Q: What chemical problem does this site on the bacterial 2-iminobutanoate/2-iminopropanoate deaminase pose for a nanobody?

A: Its helices and loops mix acidic, basic and hydrophobic side chains, so a binder has to cover greasy patches while finding partners for the charges it buries. All structures and binding effects here are computed, not measured.

Q: These are the sequences, each numbered sequentially along its chain.

Target: MAQSRDIERIQVTTAPSAVAPYAHAVRAGDFYFITGQMPIDPQTNEYVTGDAAAQTARVLENLKIVLASCNLTLSDVVSARVFLTDMRDFEAVNNVYQSYFASALPARTCVAVTGLAGGADVEIDLIAYSPGAY

Starting nanobody: QVQLVESGGGLVQAGGSLRLSCAASRSVSRILSMGWYRQAPGKQRELVADIASDGITIYADSVKGRFTIARDNAKNTAYLQMNSLKPEDTAVYYCNAIIIDDEAQQLWGQGTQVTVSS

Folding the sequences together gives this model.
Amino acid sequence: MAQSRDIERIQVTTAPSAVAPYAHAVRAGDFYFITGQMPIDPQTNEYVTGDAAAQTARVLENLKIVLASCNLTLSDVVSARVFLTDMRDFEAVNNVYQSYFASALPARTCVAVTGLAGGADVEIDLIAYSPGAY
Amino acid sequence: QVQLVESGGGLVQAGGSLRLSCAASRSVSRILSMGWYRQAPGKQRELVADIASDGITIYADSVKGRFTIARDNAKNTAYLQMNSLKPEDTAVYYCNAIIIDDEAQQLWGQGTQVTVSS
């Protein structure tokens, strides 16, 4: 292209409010980098109570909000990173995750970490792809 | 196995209302979310509205304030009230449910035509 870099930084007012310096999504060309979501109720900005399965469902619902604001769905996701605080939750998280991505599995990394913000047990970030019209 | 039973839809004049229903054909262990996507000819399928098991709702910007989604957990049924309909709302509306049963599943209805005439 003969013009400047194709980068857009996106804030999504209907998703959980940012509690740190980040955008909800950054588009670079045809790719969208979706910030990691935590199990936060987007209406109250409070962490939800519940086990890893309940937290995973809330995380994925929050990701749907951000994707929808970008005119994307979970079917547009090409990469996911799953961050757990306890790998014993792996199967419970996968059962929920698989239901959300049943039609199109992204590439994935799943790891355990020492901790997540706000004492969350699950965080997920995504990369989505939407080929541009030109 | 589990199927989504859709009802509602049809032809309506602009400014009119319709109500869509979507019910799971039997009880399942958990319904994580229920909602609707729509697809107009030549367009990508897009999210319209969604309600999660925790009661939190999502709406596409194009329908916010006009459409309302609600869920009756006792009946495993979601309802989409569509008010102030516009010709741009014309599409096939697909009910979607994300469930955990014996196996984790994403279910789609057969689709319901909504046509809004000017």

Each candidate makes swaps in the parent, the best nanobody so far. The first has Q105N and Q106N in CDR3, where Gln105 grazes the target's Ser99 and Gln106 hydrogen-bonds to its Tyr100 backbone. Is predicted binding unchanged?

A: No, it rises sharply, and this becomes the parent. Asn105 packs against the target's Ser99 and Ala102, while Asn106 keeps the backbone bond. Shorter amides may let the loop sit closer, though neither swap can be credited alone.

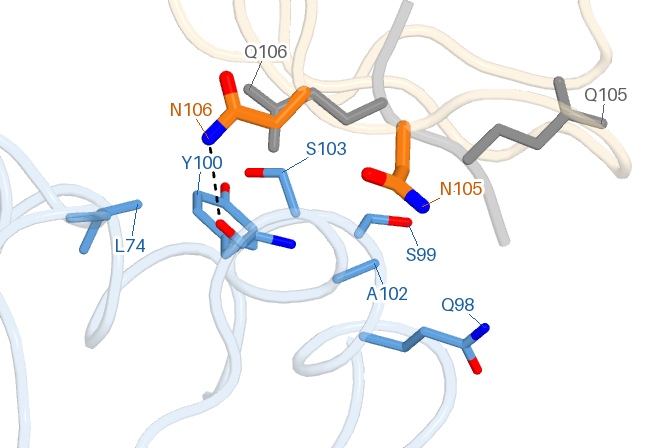
Q105N and Q106N near the target's Ser99, Tyr100 and Ala102, with old side chains gray, new ones orange and target residues blue. In every panel, a dashed line is a polar contact in that particular model; the description keeps to bonds found in a majority of the models.

Q: Ala52 in CDR2 rests against the target's Glu61. What is the impact of A52R?

A: Predicted binding falls steeply, and no reliable pose emerges. Arginine might seem a partner for glutamate, but it probably lacks room here and may be repelled by the target's nearby Arg58.

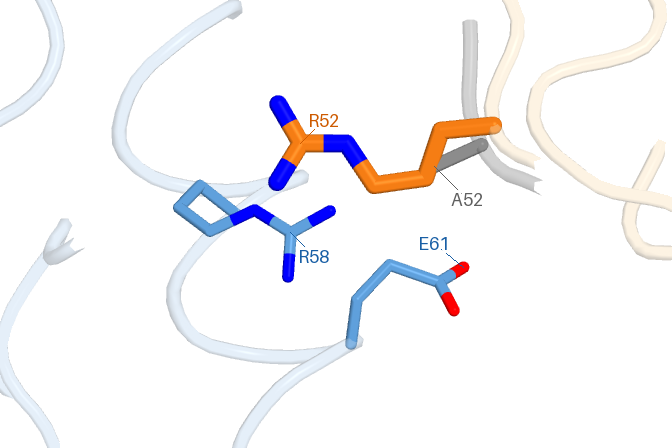
A52R overlaid on the parent's pose, by the target's Arg58 and Glu61.

Q: Ser29 in CDR1 makes no lasting contact, and Ile58 in CDR2 lies against the target's Pro42 and Ile65. Tell me whether S29F with I58F affects binding.

A: It seems to: modelled binding improves, and both swaps carry forward. Phe58 meets the target's Thr14 and Ile65, while Phe29 stays unengaged. The binder's Ile98 gains the target's Lys64, and its Asp61 loses a hydrogen bond to the target's Thr13. The ring at 58 is the likelier contributor, but it isn't isolated.

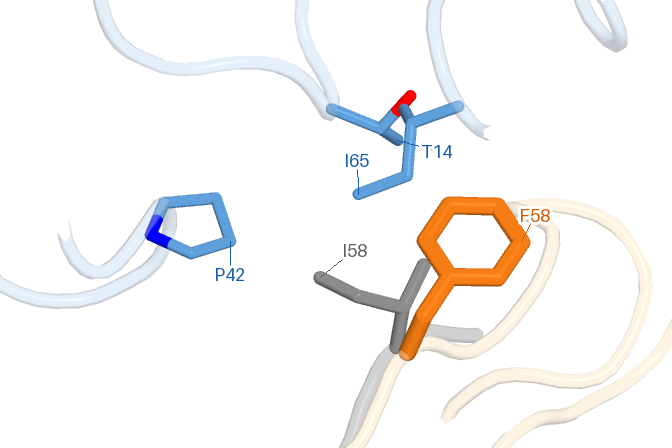
I58F with the target's Thr14, Pro42 and Ile65.

Q: The parent's Asn106 hydrogen-bonds to the target's Tyr100 backbone. Does N106M leave binding unchanged?

A: No, predicted binding goes up, making this the new parent. Met106 gives up the bond and packs against Tyr100 instead. Flexible, nonpolar methionine suits an aromatic neighbor, and that packing apparently outweighs the lost bond.

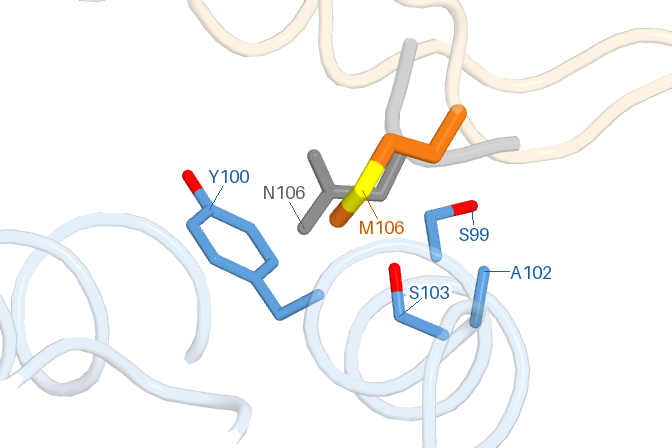
N106M near the target's Ser99, Tyr100 and Ala102.

Q: Ser33 in CDR1 hydrogen-bonds to the target's Glu61 and Lys64. Asp50 in CDR2 forms a salt bridge with that lysine but sits near the like-charged glutamate. Identify the impact of S33N with D50Y.

A: Computed binding strength drops heavily, with no dependable pose. Tyrosine would relieve the repulsion, but it also removes the salt bridge, and both swaps add bulk to what is probably a snug polar cluster.

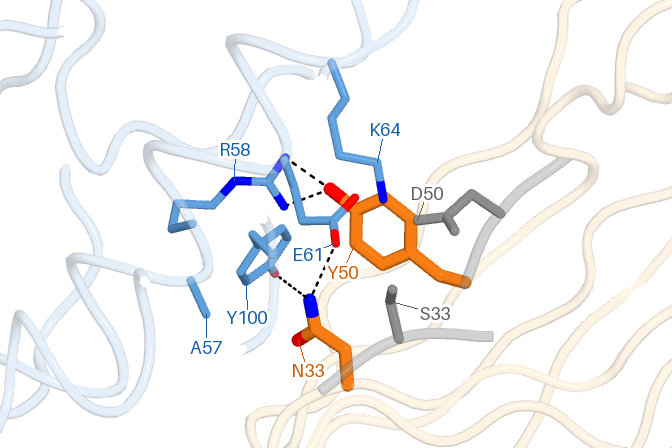
S33N and D50Y around the target's Glu61 and Lys64.

Q: In the current parent, Phe58 covers the target's Thr14, Ile65 and Ala68. Does F58L affect binding?

A: It seems to: predicted binding weakens. Leu58 keeps Ile65 and Ala68 but trades Thr14 for Lys64. The binder's Leu47, Thr57 and Ile98 also lose their respective contacts with the target's Ala68, Gln43 and Lys64. Leucine is hydrophobic too, so the ring's size and shape probably matter.

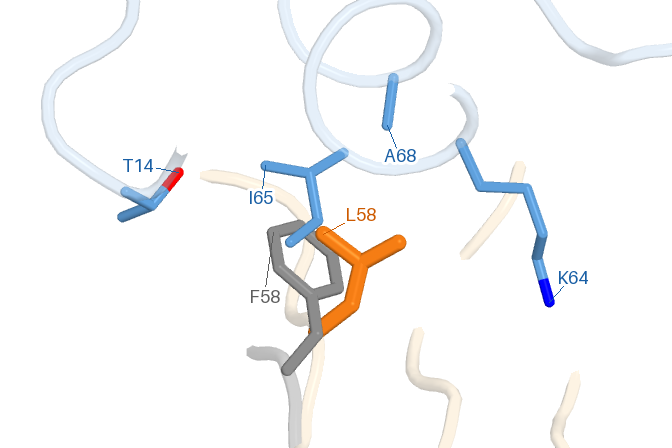
F58L with the target's Thr14, Lys64, Ile65 and Ala68.

Q: In CDR1, Leu32 leans on the target's Tyr100, and Ser33 bonds to its Glu61 and Lys64. Is binding unchanged by L32I with S33F?

A: No, it is predicted to fall a long way, and no convincing pose is found. Phenylalanine cannot replace serine's hydrogen bonds and would crowd charged groups. That seems the harsher change, though isoleucine's different branching could contribute.

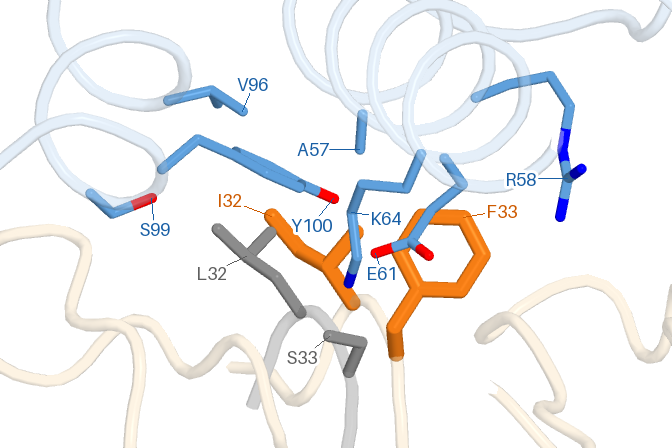
L32I and S33F by the target's Glu61, Lys64 and Tyr100.

Q: Returning to Phe58, on the target's Thr14, Ile65 and Ala68, what is the impact of F58V?

A: Modelled binding decreases greatly. Val58 retains Thr14 and Ile65 but no longer reaches Ala68. In CDR3, Asn105 loses a hydrogen bond to the target's Ser99, and Met106 comes off its Tyr100. The decline from phenylalanine through leucine to valine suggests that filling this patch steadies the wider interface.

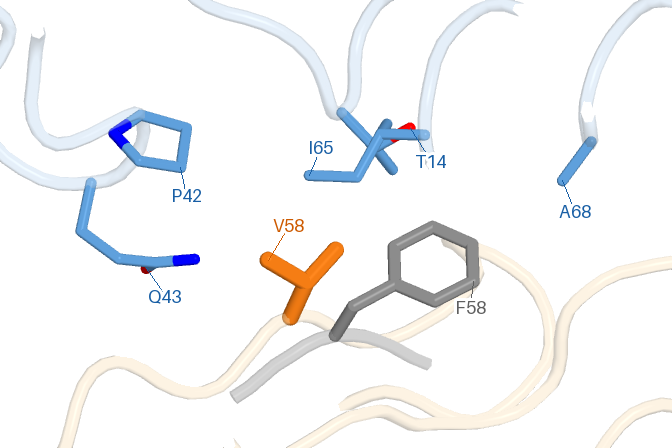
F58V with the target's Thr14, Ile65 and Ala68.

Q: The binder's Asp50 and Asp54 form salt bridges with the target's Lys64 and Arg58, respectively. Tell me whether D50R with D54Y affects binding.

A: It seems to: predicted binding is far weaker, without a trustworthy pose. Neither replacement can preserve its salt bridge, and Arg50 would bring positive charge toward Lys64. Either loss could be responsible.

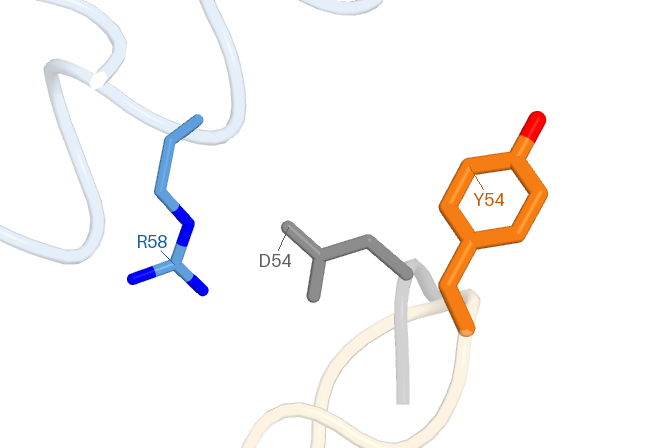
D54Y overlaid on the parent's pose, beside the target's Arg58.

Q: Ala52 touches the target's Glu61, while Asn105 packs against and hydrogen-bonds to its Ser99. Do A52T and N105E leave binding unchanged?

A: No, computed binding goes down sharply. The pose shifts, with Thr52 bonding to the target's Arg58 and Glu105 only brushing its Ser99. The binder's Leu32 moves from the target's Tyr100 to Ala57 and Val96, and its Arg30 gains a salt bridge to the target's Asp51. Its Ser33 and Leu47 lose the target's Lys64 and Ala68. The new contacts apparently cannot repay those surrendered.

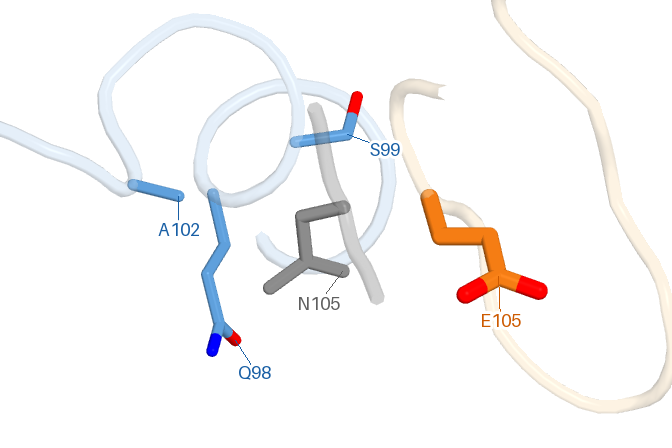
N105E near the target's Gln98, Ser99 and Ala102.

Q: Ile56 in CDR2 nestles against the target's Asp41, Pro42 and Arg58, and Asn105 bonds to its Ser99. Identify the impact of I56N with N105Q.

A: Predicted binding strength decreases greatly. Asn56 stays against Pro42 and Arg58 and hydrogen-bonds to Asp41, but the binder's Thr57 loses its backbone bond to the target's Gln43. Gln105 merely skims the target's Ser99 and Ala102. Both poorer nonpolar packing at 56 and an overlong amide at 105 are plausible causes.

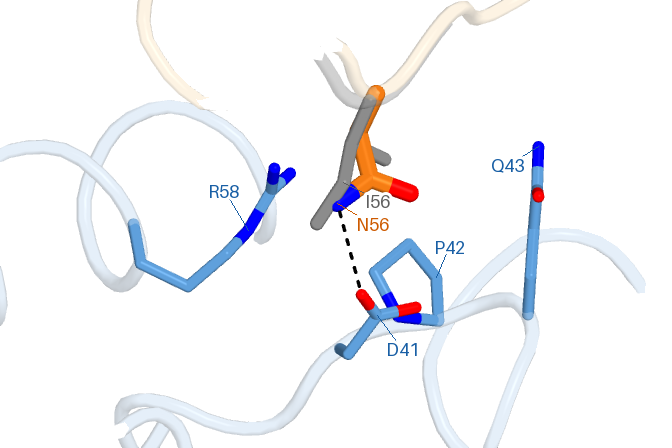
I56N with the target's Asp41, Pro42, Gln43 and Arg58.

Q: Again take Ala52, on the target's Glu61, and Asn105, bonded to its Ser99. Does A52F with N105L affect binding?

A: It seems to: modelled binding weakens severely, and no pose is credible. Leucine cannot make asparagine's side-chain hydrogen bond. Arginine, threonine and phenylalanine at 52 all appear in much poorer candidates, suggesting tight space, although only arginine is tested alone.

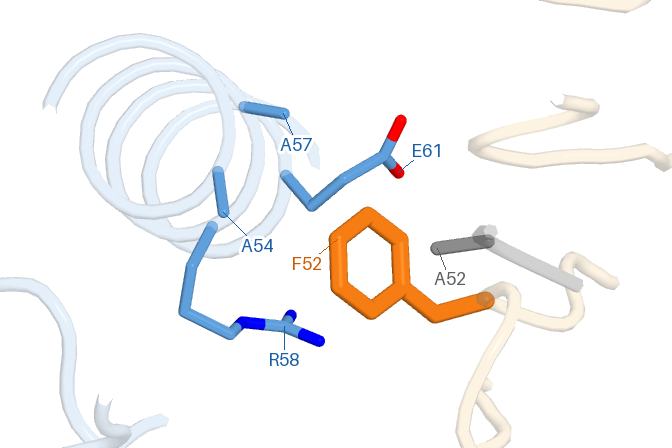
A52F by the target's Ala57, Arg58 and Glu61.

Q: Leu32 contacts the target's Tyr100, and Ser33 bonds to its Glu61 and Lys64. Do L32P and S33R leave binding unchanged?

A: No, predicted binding plunges, leaving no reliable pose to inspect. Proline may distort CDR1, while arginine would put a long, positive side chain beside Lys64.

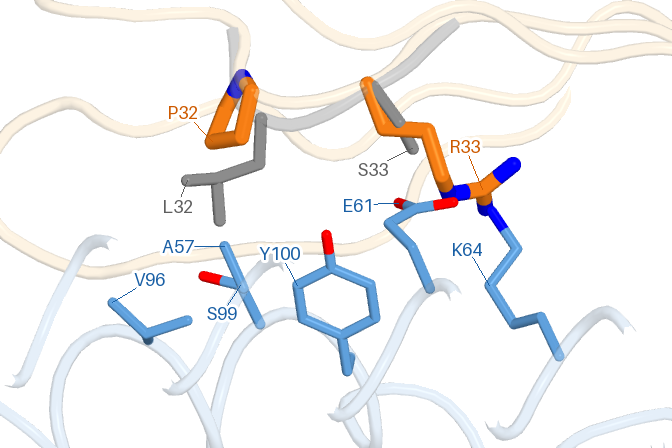
L32P and S33R overlaid on the parent's pose, by the target's Glu61, Lys64 and Tyr100.

Q: Ile56 lies on the target's Asp41, Pro42 and Arg58, and the backbone of Thr57 bonds to its Gln43. What is the impact of I56R with T57L?

A: Computed binding is much weaker, and the pose is uncertain. Arginine could pair with Asp41, but would also approach the positive Arg58. Leucine could in principle keep a backbone bond, so position 56 is the likelier culprit, without proof.

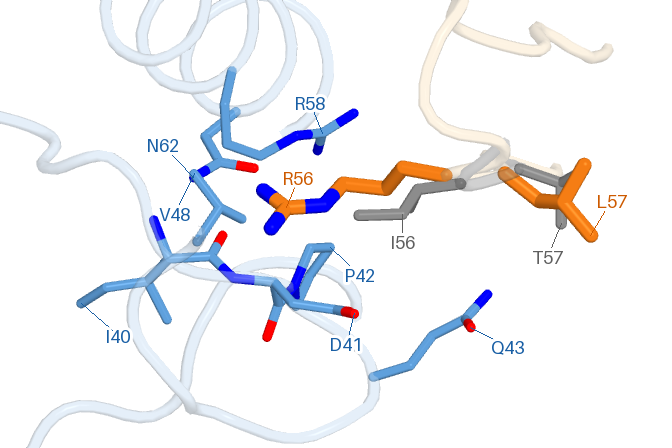
I56R and T57L overlaid on the parent's pose, by the target's Asp41, Pro42, Gln43 and Arg58.

Q: Tell me whether S33Y alone affects binding, replacing the serine bonded to the target's Glu61 and Lys64.

A: It seems to: predicted binding weakens greatly. The nanobody takes a different pose, with Tyr33 against the target's Lys64 and Thr73 and hydrogen-bonded to its Leu74 backbone. Tyrosine still offers a hydroxyl, so size is the probable obstacle, consistent with the other larger residues tried here.

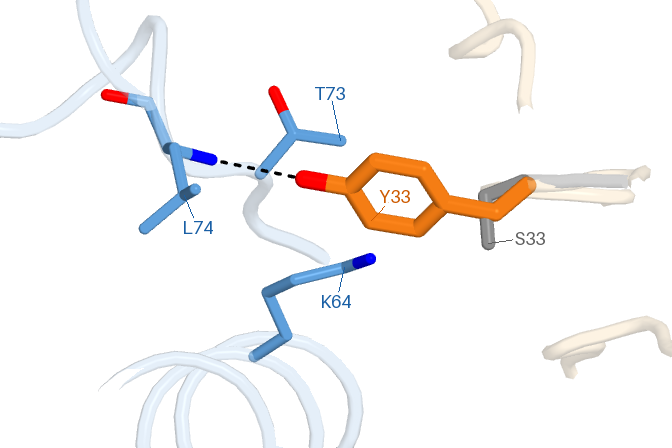
S33Y with the parent overlaid on the new pose, by the target's Lys64, Thr73 and Leu74.

Q: Asp50 pairs with the target's Lys64 near Glu61, and Asn105 bonds to its Ser99. Is binding unchanged by D50H with N105L?

A: No, modelled binding drops steeply, with no settled pose. Like tyrosine and arginine, histidine lacks the negative charge that Lys64 pairs with. That salt bridge may outweigh the repulsion from Glu61, but every swap at 50 has a companion that could share the blame.

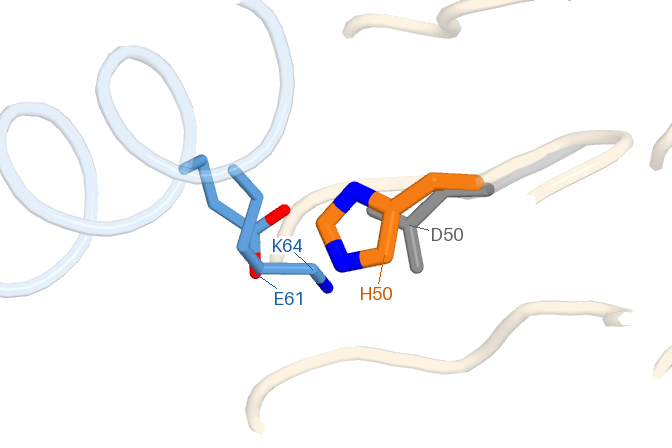
D50H overlaid on the parent's pose, beside the target's Glu61 and Lys64.

Q: In CDR3, the backbone of Ile99 bonds to the target's Ser99, and Ile100 lightly touches its Asn95, Val96 and Ser99. Identify the impact of I99L with I100N.

A: Predicted binding strength decreases. Leu99 keeps the backbone bond, and Asn100 adds a hydrogen bond to the target's Asn95. The binder's Asn105 gains packing on the target's Ala102 but loses its bond to Ser99. That exchange may be costly, though the contacts don't clearly explain the decline.

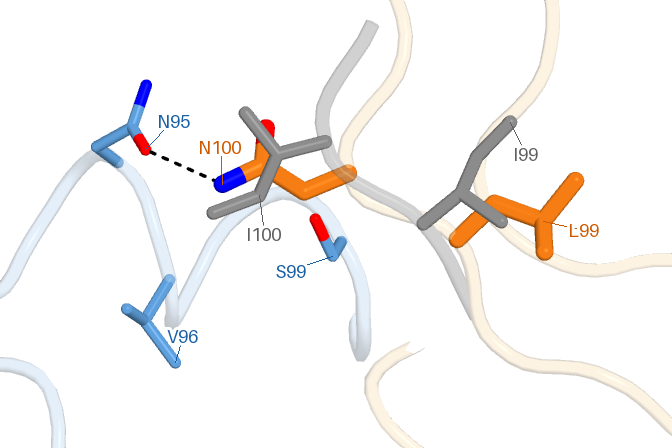
I99L and I100N near the target's Asn95, Val96 and Ser99.

Q: Which design comes out best overall?

A: The fourth candidate, carrying S29F, I58F, Q105N and Q106M relative to the start. It has a confidently modelled interface and is predicted to bind far better than the starting nanobody.

Final sequence: QVQLVESGGGLVQAGGSLRLSCAASRSVFRILSMGWYRQAPGKQRELVADIASDGITFYADSVKGRFTIARDNAKNTAYLQMNSLKPEDTAVYYCNAIIIDDEANMLWGQGTQVTVSS

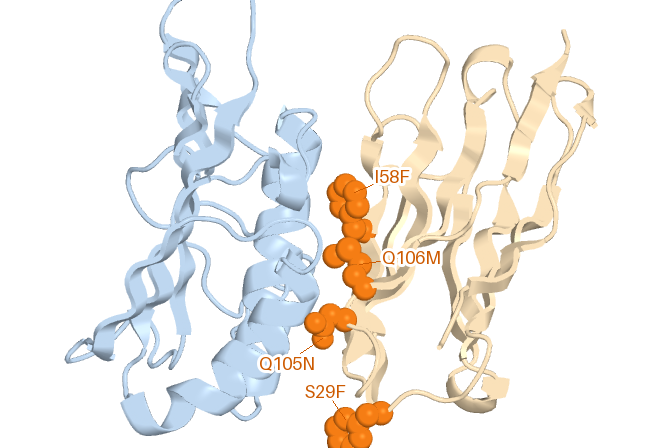
The final complex, with the target pale blue, the binder pale orange and side chains that differ from the start as orange spheres.

Q: What does this target want from a binder?

A: The predictions favor small or acidic side chains facing its charged helix: Ser33 bonding to the target's Glu61 and Lys64, Ala52 against Glu61, and Asp50 and Asp54 pairing with Lys64 and Arg58.

Around that center they favor nonpolar packing. A large ring at binder position 58 covers the target's Thr14, Ile65 and Ala68, Ile56 lies on its Pro42, and Leu32, Ile98 and Met106 gather around its Tyr100. A short amide at binder position 105 suits the target's Ser99.

They disfavor enlarging binder positions 33 or 52 and shrinking 58. Less certainly, since those swaps come in pairs, they disfavor removing the acids, making 56 polar or replacing Asn105. An added hydrogen bond is no guarantee of better predicted binding when existing contacts are lost with it.